On the bacterial enzyme 2,3-bisphosphoglycerate-dependent phosphoglycerate mutase, this nanobody covers a patch of helices, loops and strands where acidic side chains mix with histidines and hydrophobic residues.

Target: MAKLVLVRHGKSEWNKQNRFTGWVDVDLAPEGIEEAKKAGQKLKEAGFCFDICFSSYLKRAIKTGIIILEELDLLFIDHLKDWRFNERHYGALTGLNKDEVKAEVGEEKFLLYRRSYDVPPPPLSEDDKRHPRFDPHYKNFPVELLPNTESLKDNQIRAMAAFHERVAPLLVEGKDVLITAHGNTIRGMVKELDGISDEDIPKFEIATGIPRVYEFDEALHIKNVYNID

Starting nanobody: EVQLVESGGGLVQAGESLRLSCAASGSVDILHHVGWYRQPPGKQREGVAAIFTTDYKAYAESVKGRFAISKANAKNTVYLQMNSLRPEDTAVYYCKVILNGKDYWGQGTQVTVSS

The two are predicted to dock like this:
């Protein structure tokens, strides 16, 4: 039996400012650091020990992983980064204040952009300086792979590709895996793992710093799912 | 309510093949994350194979190379092709789906492999 643990990064500075963050590499707020420590402490108290950790390319998720591993005395394990675990790209909404966008587009369209499965925000133009093509994180990427916006479905597709390529084989081998990532990324993964419909996924919430545990057998059947709260 | 119906079980000789099917008895799409389980006589139910919406497939070591899971999206049906059957494969076979975090099980189909 193998355990997969998903943790949404602790509160970021732009979470505090109520801004769409996406692929912008915003750091953890002090409160987010404390949430990550508490998540590590809860995992330690529950007796978790990981063989490997994955994070996105974004520092808020990476640092949450590092903090959890420090609490578990597991800094020595491999900690792999995969861009496919990045947060959903918010396109033209990137960096904007959520209250201001809601006021401008109305509550219905705002919720559609924020929570729906298959509706992306308006895209960035390729010359918009917020486009990932201008970000050193992705300098070696073919520009065709870089999003100018994403729906939750687009985010899920890349996150599940990373999961199946890199994580699932480890779970089949009986290895315990930690993934630190983002709200929409985890919602997309949970949608697949828990069989949540397109109609129900908008209502599903992922809290920062609350570990979600999946227990798998060697055939990747899910035997148990729970949060550590 | 979701009802799952397994079919295709029966009595076969060692070395023969069977194909099991699992279909939903409603309009609910079951092809998100689907697995086959089996319960051998007097033993606990054990996982056999799973398939994800992406067609990623996983197998228990005891059946790897002999069993193949597949799906037909148009028919909302999952299959288990069981080749080179052995007496120890004798069990009631169940399909399971997870819908909104809840497990749904079929009634089961008996597979008996004689030596």
């Amino acid at each position: 039996m193998a355990k997969l643990v998903l943790v949404r990064h602790g509160k970021s500075e732009w979470n505090k400012q109520n801004r769409f963050t996406g692929w912008v590499d915003v750091d953890l707020a002090p409160e987010g650091i404390e949430e990550a420590k508490k998540a590590g402490q809860k995992l330690k108290e529950a007796g978790f020990c990981f063989d490997i950790c994955f994070s996105s390319y974004l520092k808020r998720a990476i640092k949450t992983g590092i903090i959890i591993l420090e609490e578990l005395d597991l800094l020595f394990i491999d900690h792999l980064k995969d861009w496919r675990f990045n947060e959903r790209h918010y396109g033209a909404l990137t960096g904007l204040n959520k209250d201001e966008v809601k006021a401008e587009v109305g509550e219905e369209k705002f919720l559609l952009y924020r929570r729906s499965y298959d509706v992306p925000p308006p895209p960035l133009s390729e010359d918009d300086k917020r486009h990932p093509r201008f970000d050193p994180h992705y300098k070696n990427f073919p520009v065709e792979l870089l999003p100018n916006t994403e729906s939750l479905k687009d985010n899920q597709i890349r996150a599940m590709a990373a999961f199946h390529e890199r994580v699932a084989p480890l779970l089949v081998e009986g290895k315990d895996v930690l993934i630190t990532a983002h709200g929409n990324t985890i919602r997309g993964m949970v949608k697949e793992l828990d069989g949540i419909s397109d109609e129900d996924i908008p209502k599903f919430e992922i809290a920062t710093g609350i570990p979600r545990v999946y227990e798998f057998d060697e055939a990747l059947h899910i035997k148990n799912v729970y949060n550590i709260d | 309510e979701v009802q799952l119906v397994e079919s295709g079980g029966g009595l076969v000789q060692a070395g023969e093949s069977l194909r099991l099917s699992c279909a939903a008895s409603g309009s609910v799409d079951i092809l998100h994350h689907v697995g086959w389980y089996r319960q051998p006589p007097g033993k606990q139910r054990e996982g056999v194979a799973a398939i994800f919406t992406t067609d990623y497939k996983a197998y228990a070591e005891s059946v790897k190379g002999r069993f193949a899971i597949s799906k037909a999206n148009a028919k909302n049906t999952v299959y288990l092709q069981m080749n080179s059957l052995r007496p120890e494969d004798t069990a009631v076979y169940y399909c399971k789906v997870i819908l909104n975090g809840k497990d749904y099980w079929g009634q089961g189909t008996q597979v008996t492999v004689s030596s």

All structures and binding effects here are computed, and would take experiments to confirm. Numbering runs sequentially along each chain, with no antibody scheme, so residues above 115 are always the target's. Each mutant is compared with the parent sequence, the best design so far.

Problem: What does Y56F/N100L do to binding?

Solution: It greatly weakens predicted binding. The binder's Tyr56, in CDR2, rests against target His164, Ala168 and Leu220, while Asn100, in CDR3, hydrogen-bonds to target Asp200. Both substitutions remove polar groups, and the mutant finds no reliable binding position.

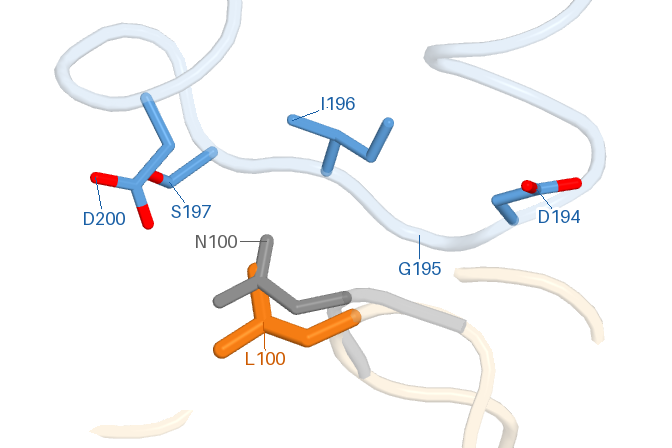
N100L, with the old side chain gray and the new orange, near target Asp194, Gly195 and Asp200 in blue. Dashes in these pictures mark polar contacts in a single prediction; the text counts only contacts that most of the models share.

Problem: Should I prioritize F52T/Y56W when choosing binders to make?

Solution: No, predicted binding falls sharply. Phe52 in CDR2 lies against target His164, Glu192 and Leu220. Threonine probably cannot fill that space, though the larger ring at 56 may contribute.

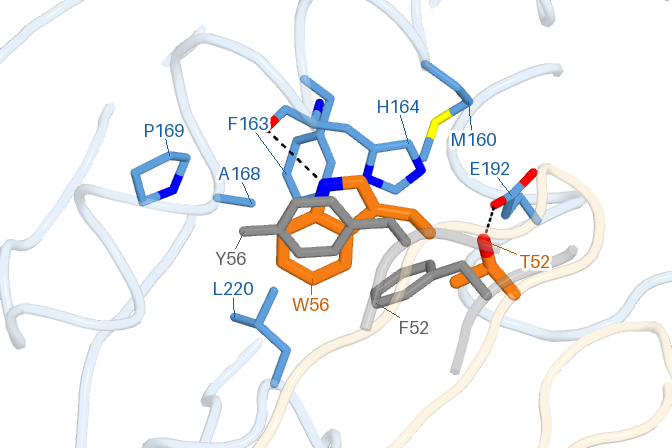
F52T/Y56W with target His164, Ala168, Glu192 and Leu220.

Problem: Would you expect H32P/Y56I to destabilise the complex?

Solution: Yes, severe destabilisation is predicted. His32 in CDR1 touches target Gly195. Proline may distort that binder loop, while isoleucine removes the flat ring at 56.

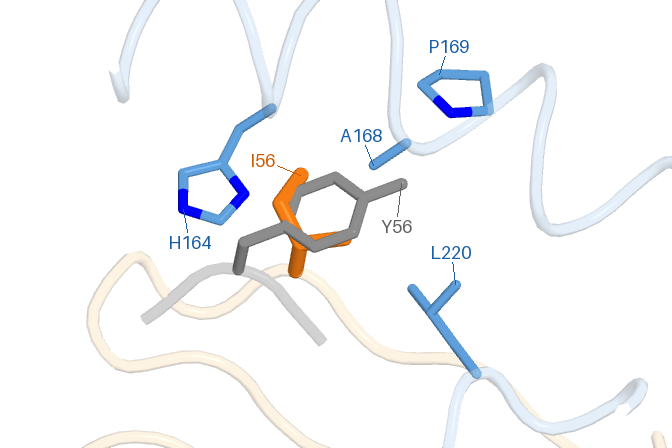
Y56I with target His164, Ala168 and Leu220.

Problem: Does the Y56W/Y59I mutant lose affinity?

Solution: Yes, predicted affinity drops. Trp56 keeps tyrosine's three partners, while CDR2 position 59 loses a glancing contact with target Ala219. A hydrogen bond to target His221 shifts from the binder's Trp36 backbone to Tyr37. These small changes do not clearly explain the loss.

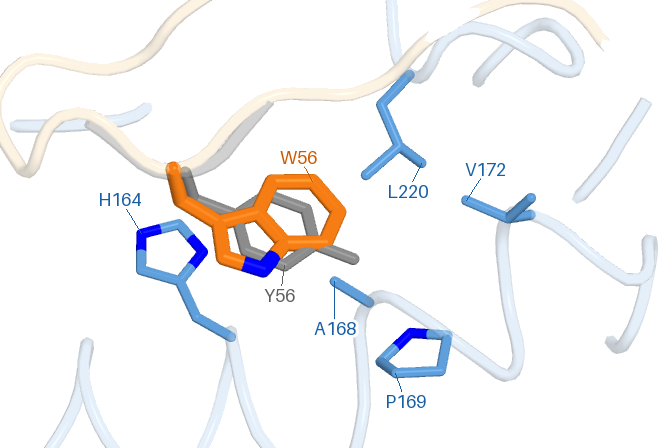
Y56W with target His164, Ala168, Val172 and Leu220.

Problem: Would Y56V/L99Y be worth keeping?

Solution: No, modelled binding declines steeply. Valine probably covers less of the target than Tyr56 does. Leu99 in CDR3 only grazes target Asp194 and Gly195, and a tyrosine there may fit poorly.

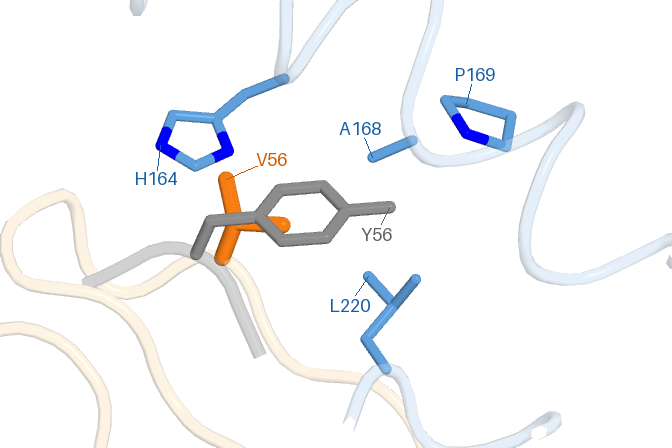
Y56V with target His164, Ala168 and Leu220.

Problem: Does H33Y/N100H hurt binding?

Solution: Yes, it is predicted to hurt badly. His33 in CDR1 hydrogen-bonds to the target's Leu220 backbone and leans on Ile222, while Asn100 bonds to Asp200. Larger side chains may spoil the spacing of these bonds.

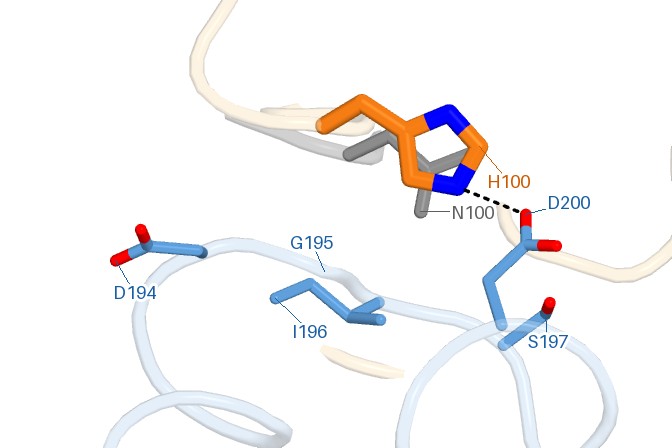
N100H with target Asp194, Gly195 and Asp200.

Problem: What does T53Y/Y56G do to binding?

Solution: Computed binding becomes much weaker. Thr53 in CDR2 holds target Glu192 through backbone and side-chain hydrogen bonds. Tyrosine probably puts its hydroxyl too far out, and glycine at 56 leaves no side chain for packing.

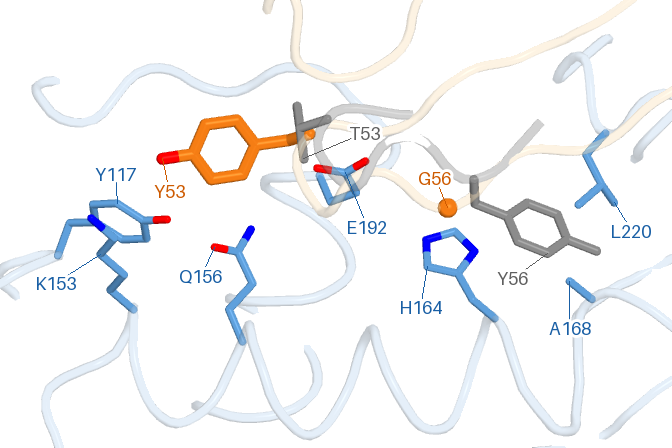
T53Y/Y56G with target His164, Ala168, Glu192 and Leu220.

Problem: Should I prioritize T53S/L99N?

Solution: Yes, predicted binding rises, and this becomes the parent sequence. Ser53 gives up threonine's packing but keeps both hydrogen bonds to target Glu192. Asn99, like leucine, only brushes the target.

Elsewhere, the binder's His32 gains a hydrogen bond to Glu192, Asn100 gains one to the Ser197 backbone, and His33 settles against His221. The loops may be seating better, though neither substitution can be credited alone.

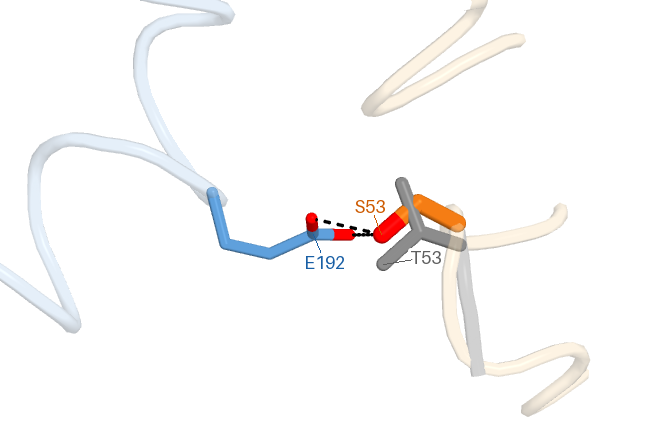
T53S with target Glu192.

Problem: Would you expect V28I/A58L to destabilise the complex?

Solution: Yes, the modelled complex is far less stable. Val28 in CDR1 makes no lasting target contact, whereas Ala58 in CDR2 sits against target Ala219 and Leu220. Crowding by leucine is a plausible cause.

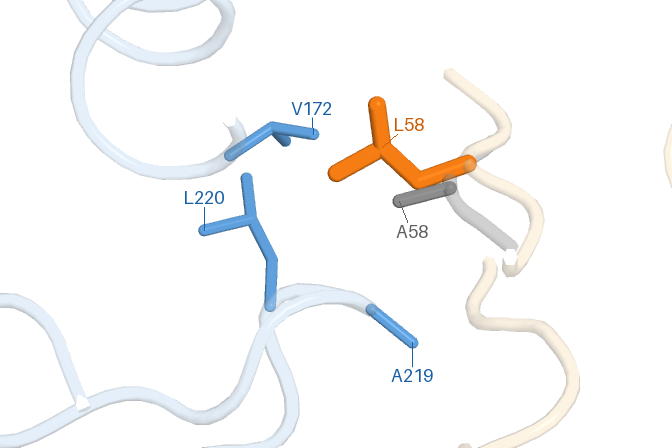
A58L with target Val172, Ala219 and Leu220.

Problem: Does the F52K/T54S mutant lose affinity?

Solution: Yes, a large loss is predicted. Phe52 now also touches target Phe163, and lysine would bring a charge into this partly hydrophobic site. Thr54 both hydrogen-bonds to and presses against target His164; serine retains the hydroxyl but offers less surface.

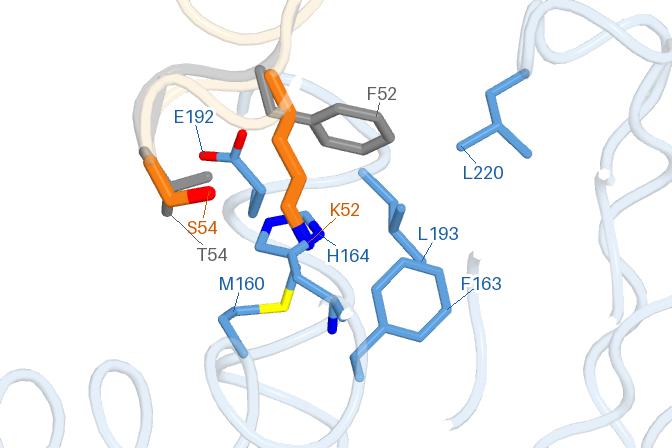
F52K/T54S, laid onto the earlier design's pose, with target Phe163, His164, Glu192 and Leu220.

Problem: Would A50R/Y56G be worth keeping?

Solution: No, expected binding is far poorer. Ala50 in CDR2 lies just within reach of target Ala219, Leu220 and His221, where arginine may lack room. Glycine again removes the ring at 56.

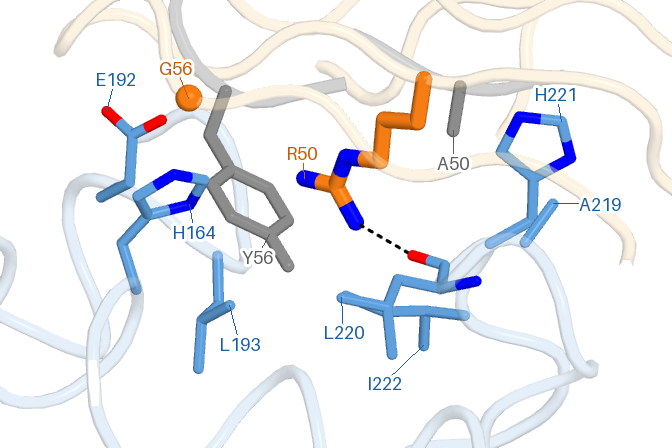
A50R/Y56G with target His164, Ala219, Leu220 and His221.

Problem: Does F52Y/N100K hurt binding?

Solution: Yes, predicted binding suffers greatly. Tyrosine adds a hydroxyl that the site around Phe52 may not accommodate. Lysine could complement target Asp200 in charge, but probably cannot reproduce Asn100's short links to both Asp200 and the Ser197 backbone.

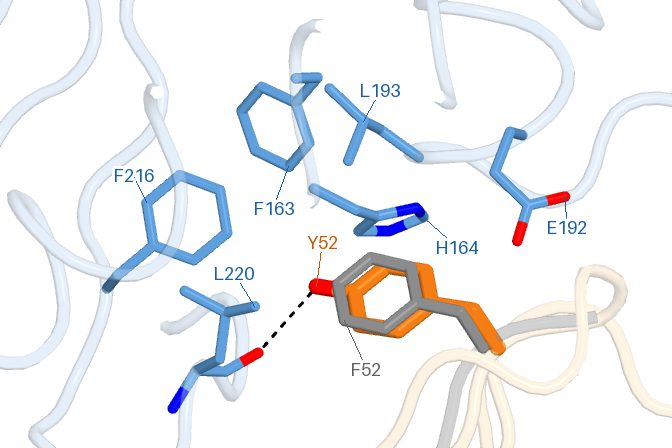
F52Y with target Phe163, His164, Glu192 and Leu220.

Problem: What does I98T/G101H do to binding?

Solution: It sharply weakens modelled binding. In CDR3, Ile98 contacts target Asp194 and Ile222, and Gly101 bonds to Asp194 backbone to backbone. Threonine offers less hydrophobic surface, and histidine may disfavor a turn that glycine allows.

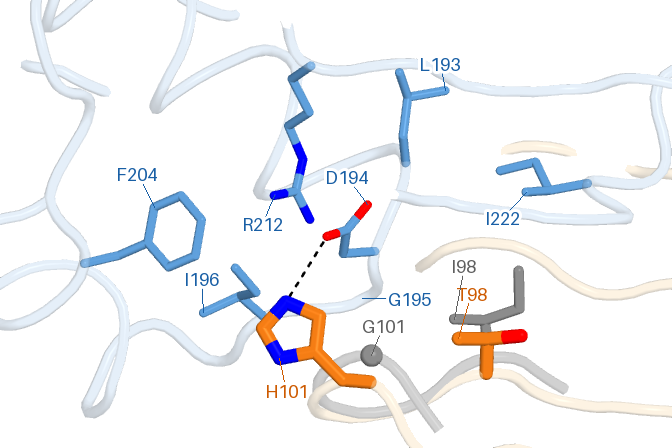
I98T/G101H with target Asp194, Gly195 and Ile222.

Problem: Should I prioritize G35R/Y56F?

Solution: No, predicted binding falls a long way. Gly35 in CDR1 skims target His221, which neighboring framework residues hold, so arginine could disrupt that arrangement. Losing the Tyr56 hydroxyl may also matter.

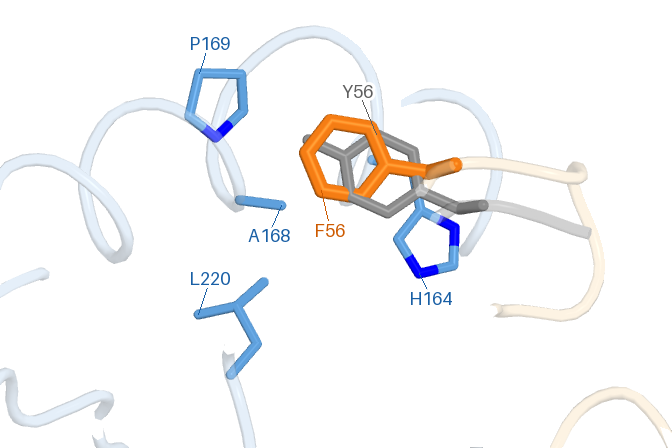
Y56F with target His164, Ala168 and Leu220.

Problem: Would you expect A58G/I98R to destabilise the complex?

Solution: No, strong stabilisation is predicted, and this becomes the parent sequence. Arg98 trades isoleucine's contact with target Ile222 for Val225 and forms a salt bridge with Asp194, though it also approaches the positive Arg212. Gly58 touches target Ala219 and Leu220 more lightly than alanine, and the binder's His32 gains packing against Glu192.

The salt bridge plausibly outweighs the nearby repulsion, but extra room at 58 could contribute too.

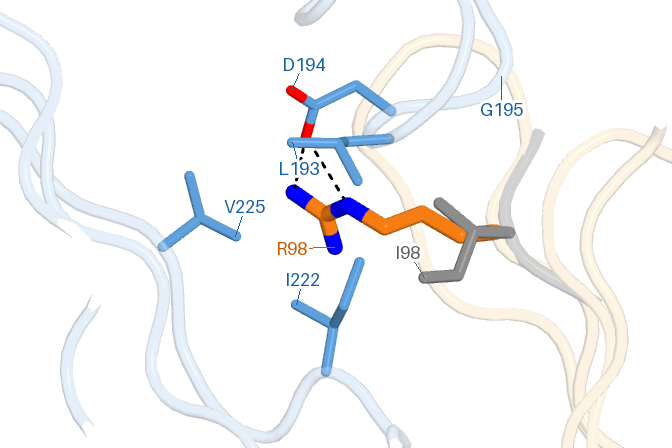
I98R with target Asp194, Ile222 and Val225.

Problem: Does the T54D/D55G mutant lose affinity?

Solution: No, predicted affinity is about the same, and the parent sequence stays. Asp54 keeps the hydrogen bond to target His164 without the packing, and position 55 has no stable contact either way. The binder's His32 switches its hydrogen bond from Glu192 to Lys191, His33 gains a backbone bond to Glu192, and Phe52 reaches Met160. These changes may cancel out.

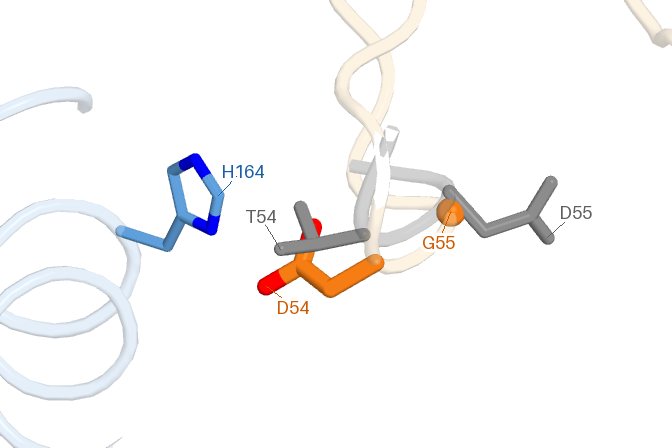
T54D/D55G with target His164.

Problem: Would F52N/S53F be worth keeping?

Solution: No, computed binding declines drastically. The mutant loses both the Phe52 ring and the Ser53 hydroxyl that bonds to target Glu192. A ring one position along apparently cannot compensate.

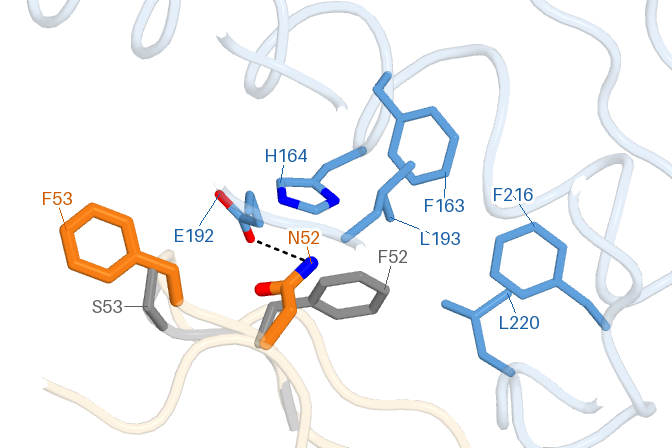
F52N/S53F with target Phe163, His164, Glu192 and Leu220.

The best design overall carries T53S/A58G/I98R/L99N and is predicted to bind far better than the start.

Final nanobody: EVQLVESGGGLVQAGESLRLSCAASGSVDILHHVGWYRQPPGKQREGVAAIFSTDYKGYAESVKGRFAISKANAKNTVYLQMNSLRPEDTAVYYCKVRNNGKDYWGQGTQVTVSS

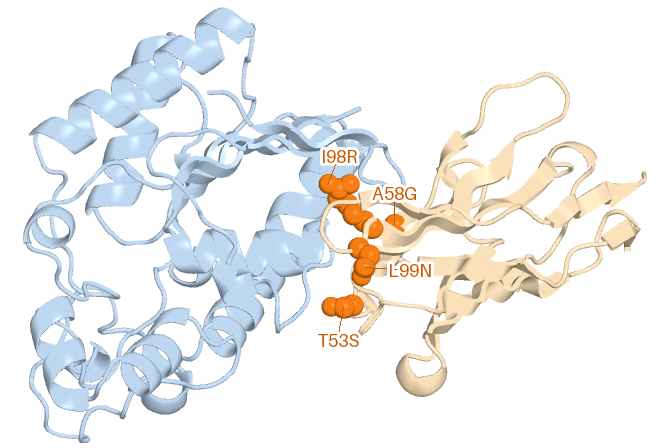
The final complex, with the target pale blue, the binder pale orange and side chains changed from the start as orange spheres.

So what does this target want? Every mutant pairs two substitutions, and those with large predicted losses give no trustworthy bound structure, so preferences at single positions are inferences.

In CDR2, the predictions favor Phe52 and Tyr56 against the target's His164 and Leu220, a small hydroxyl side chain at 53 for Glu192, and a hydrogen-bonding partner at 54 for His164. In CDR3, they favor arginine at 98 for Asp194, with Asn100 and Gly101 pairing with the target's backbone and Asn100 also reaching Asp200. His32 and His33 add hydrogen bonds from CDR1, while the framework holds target His221.

The predictions argue against bulky side chains at binder positions 35, 50, 53 and 58, and against replacing Phe52, Tyr56 or Asn100, even with similar residues.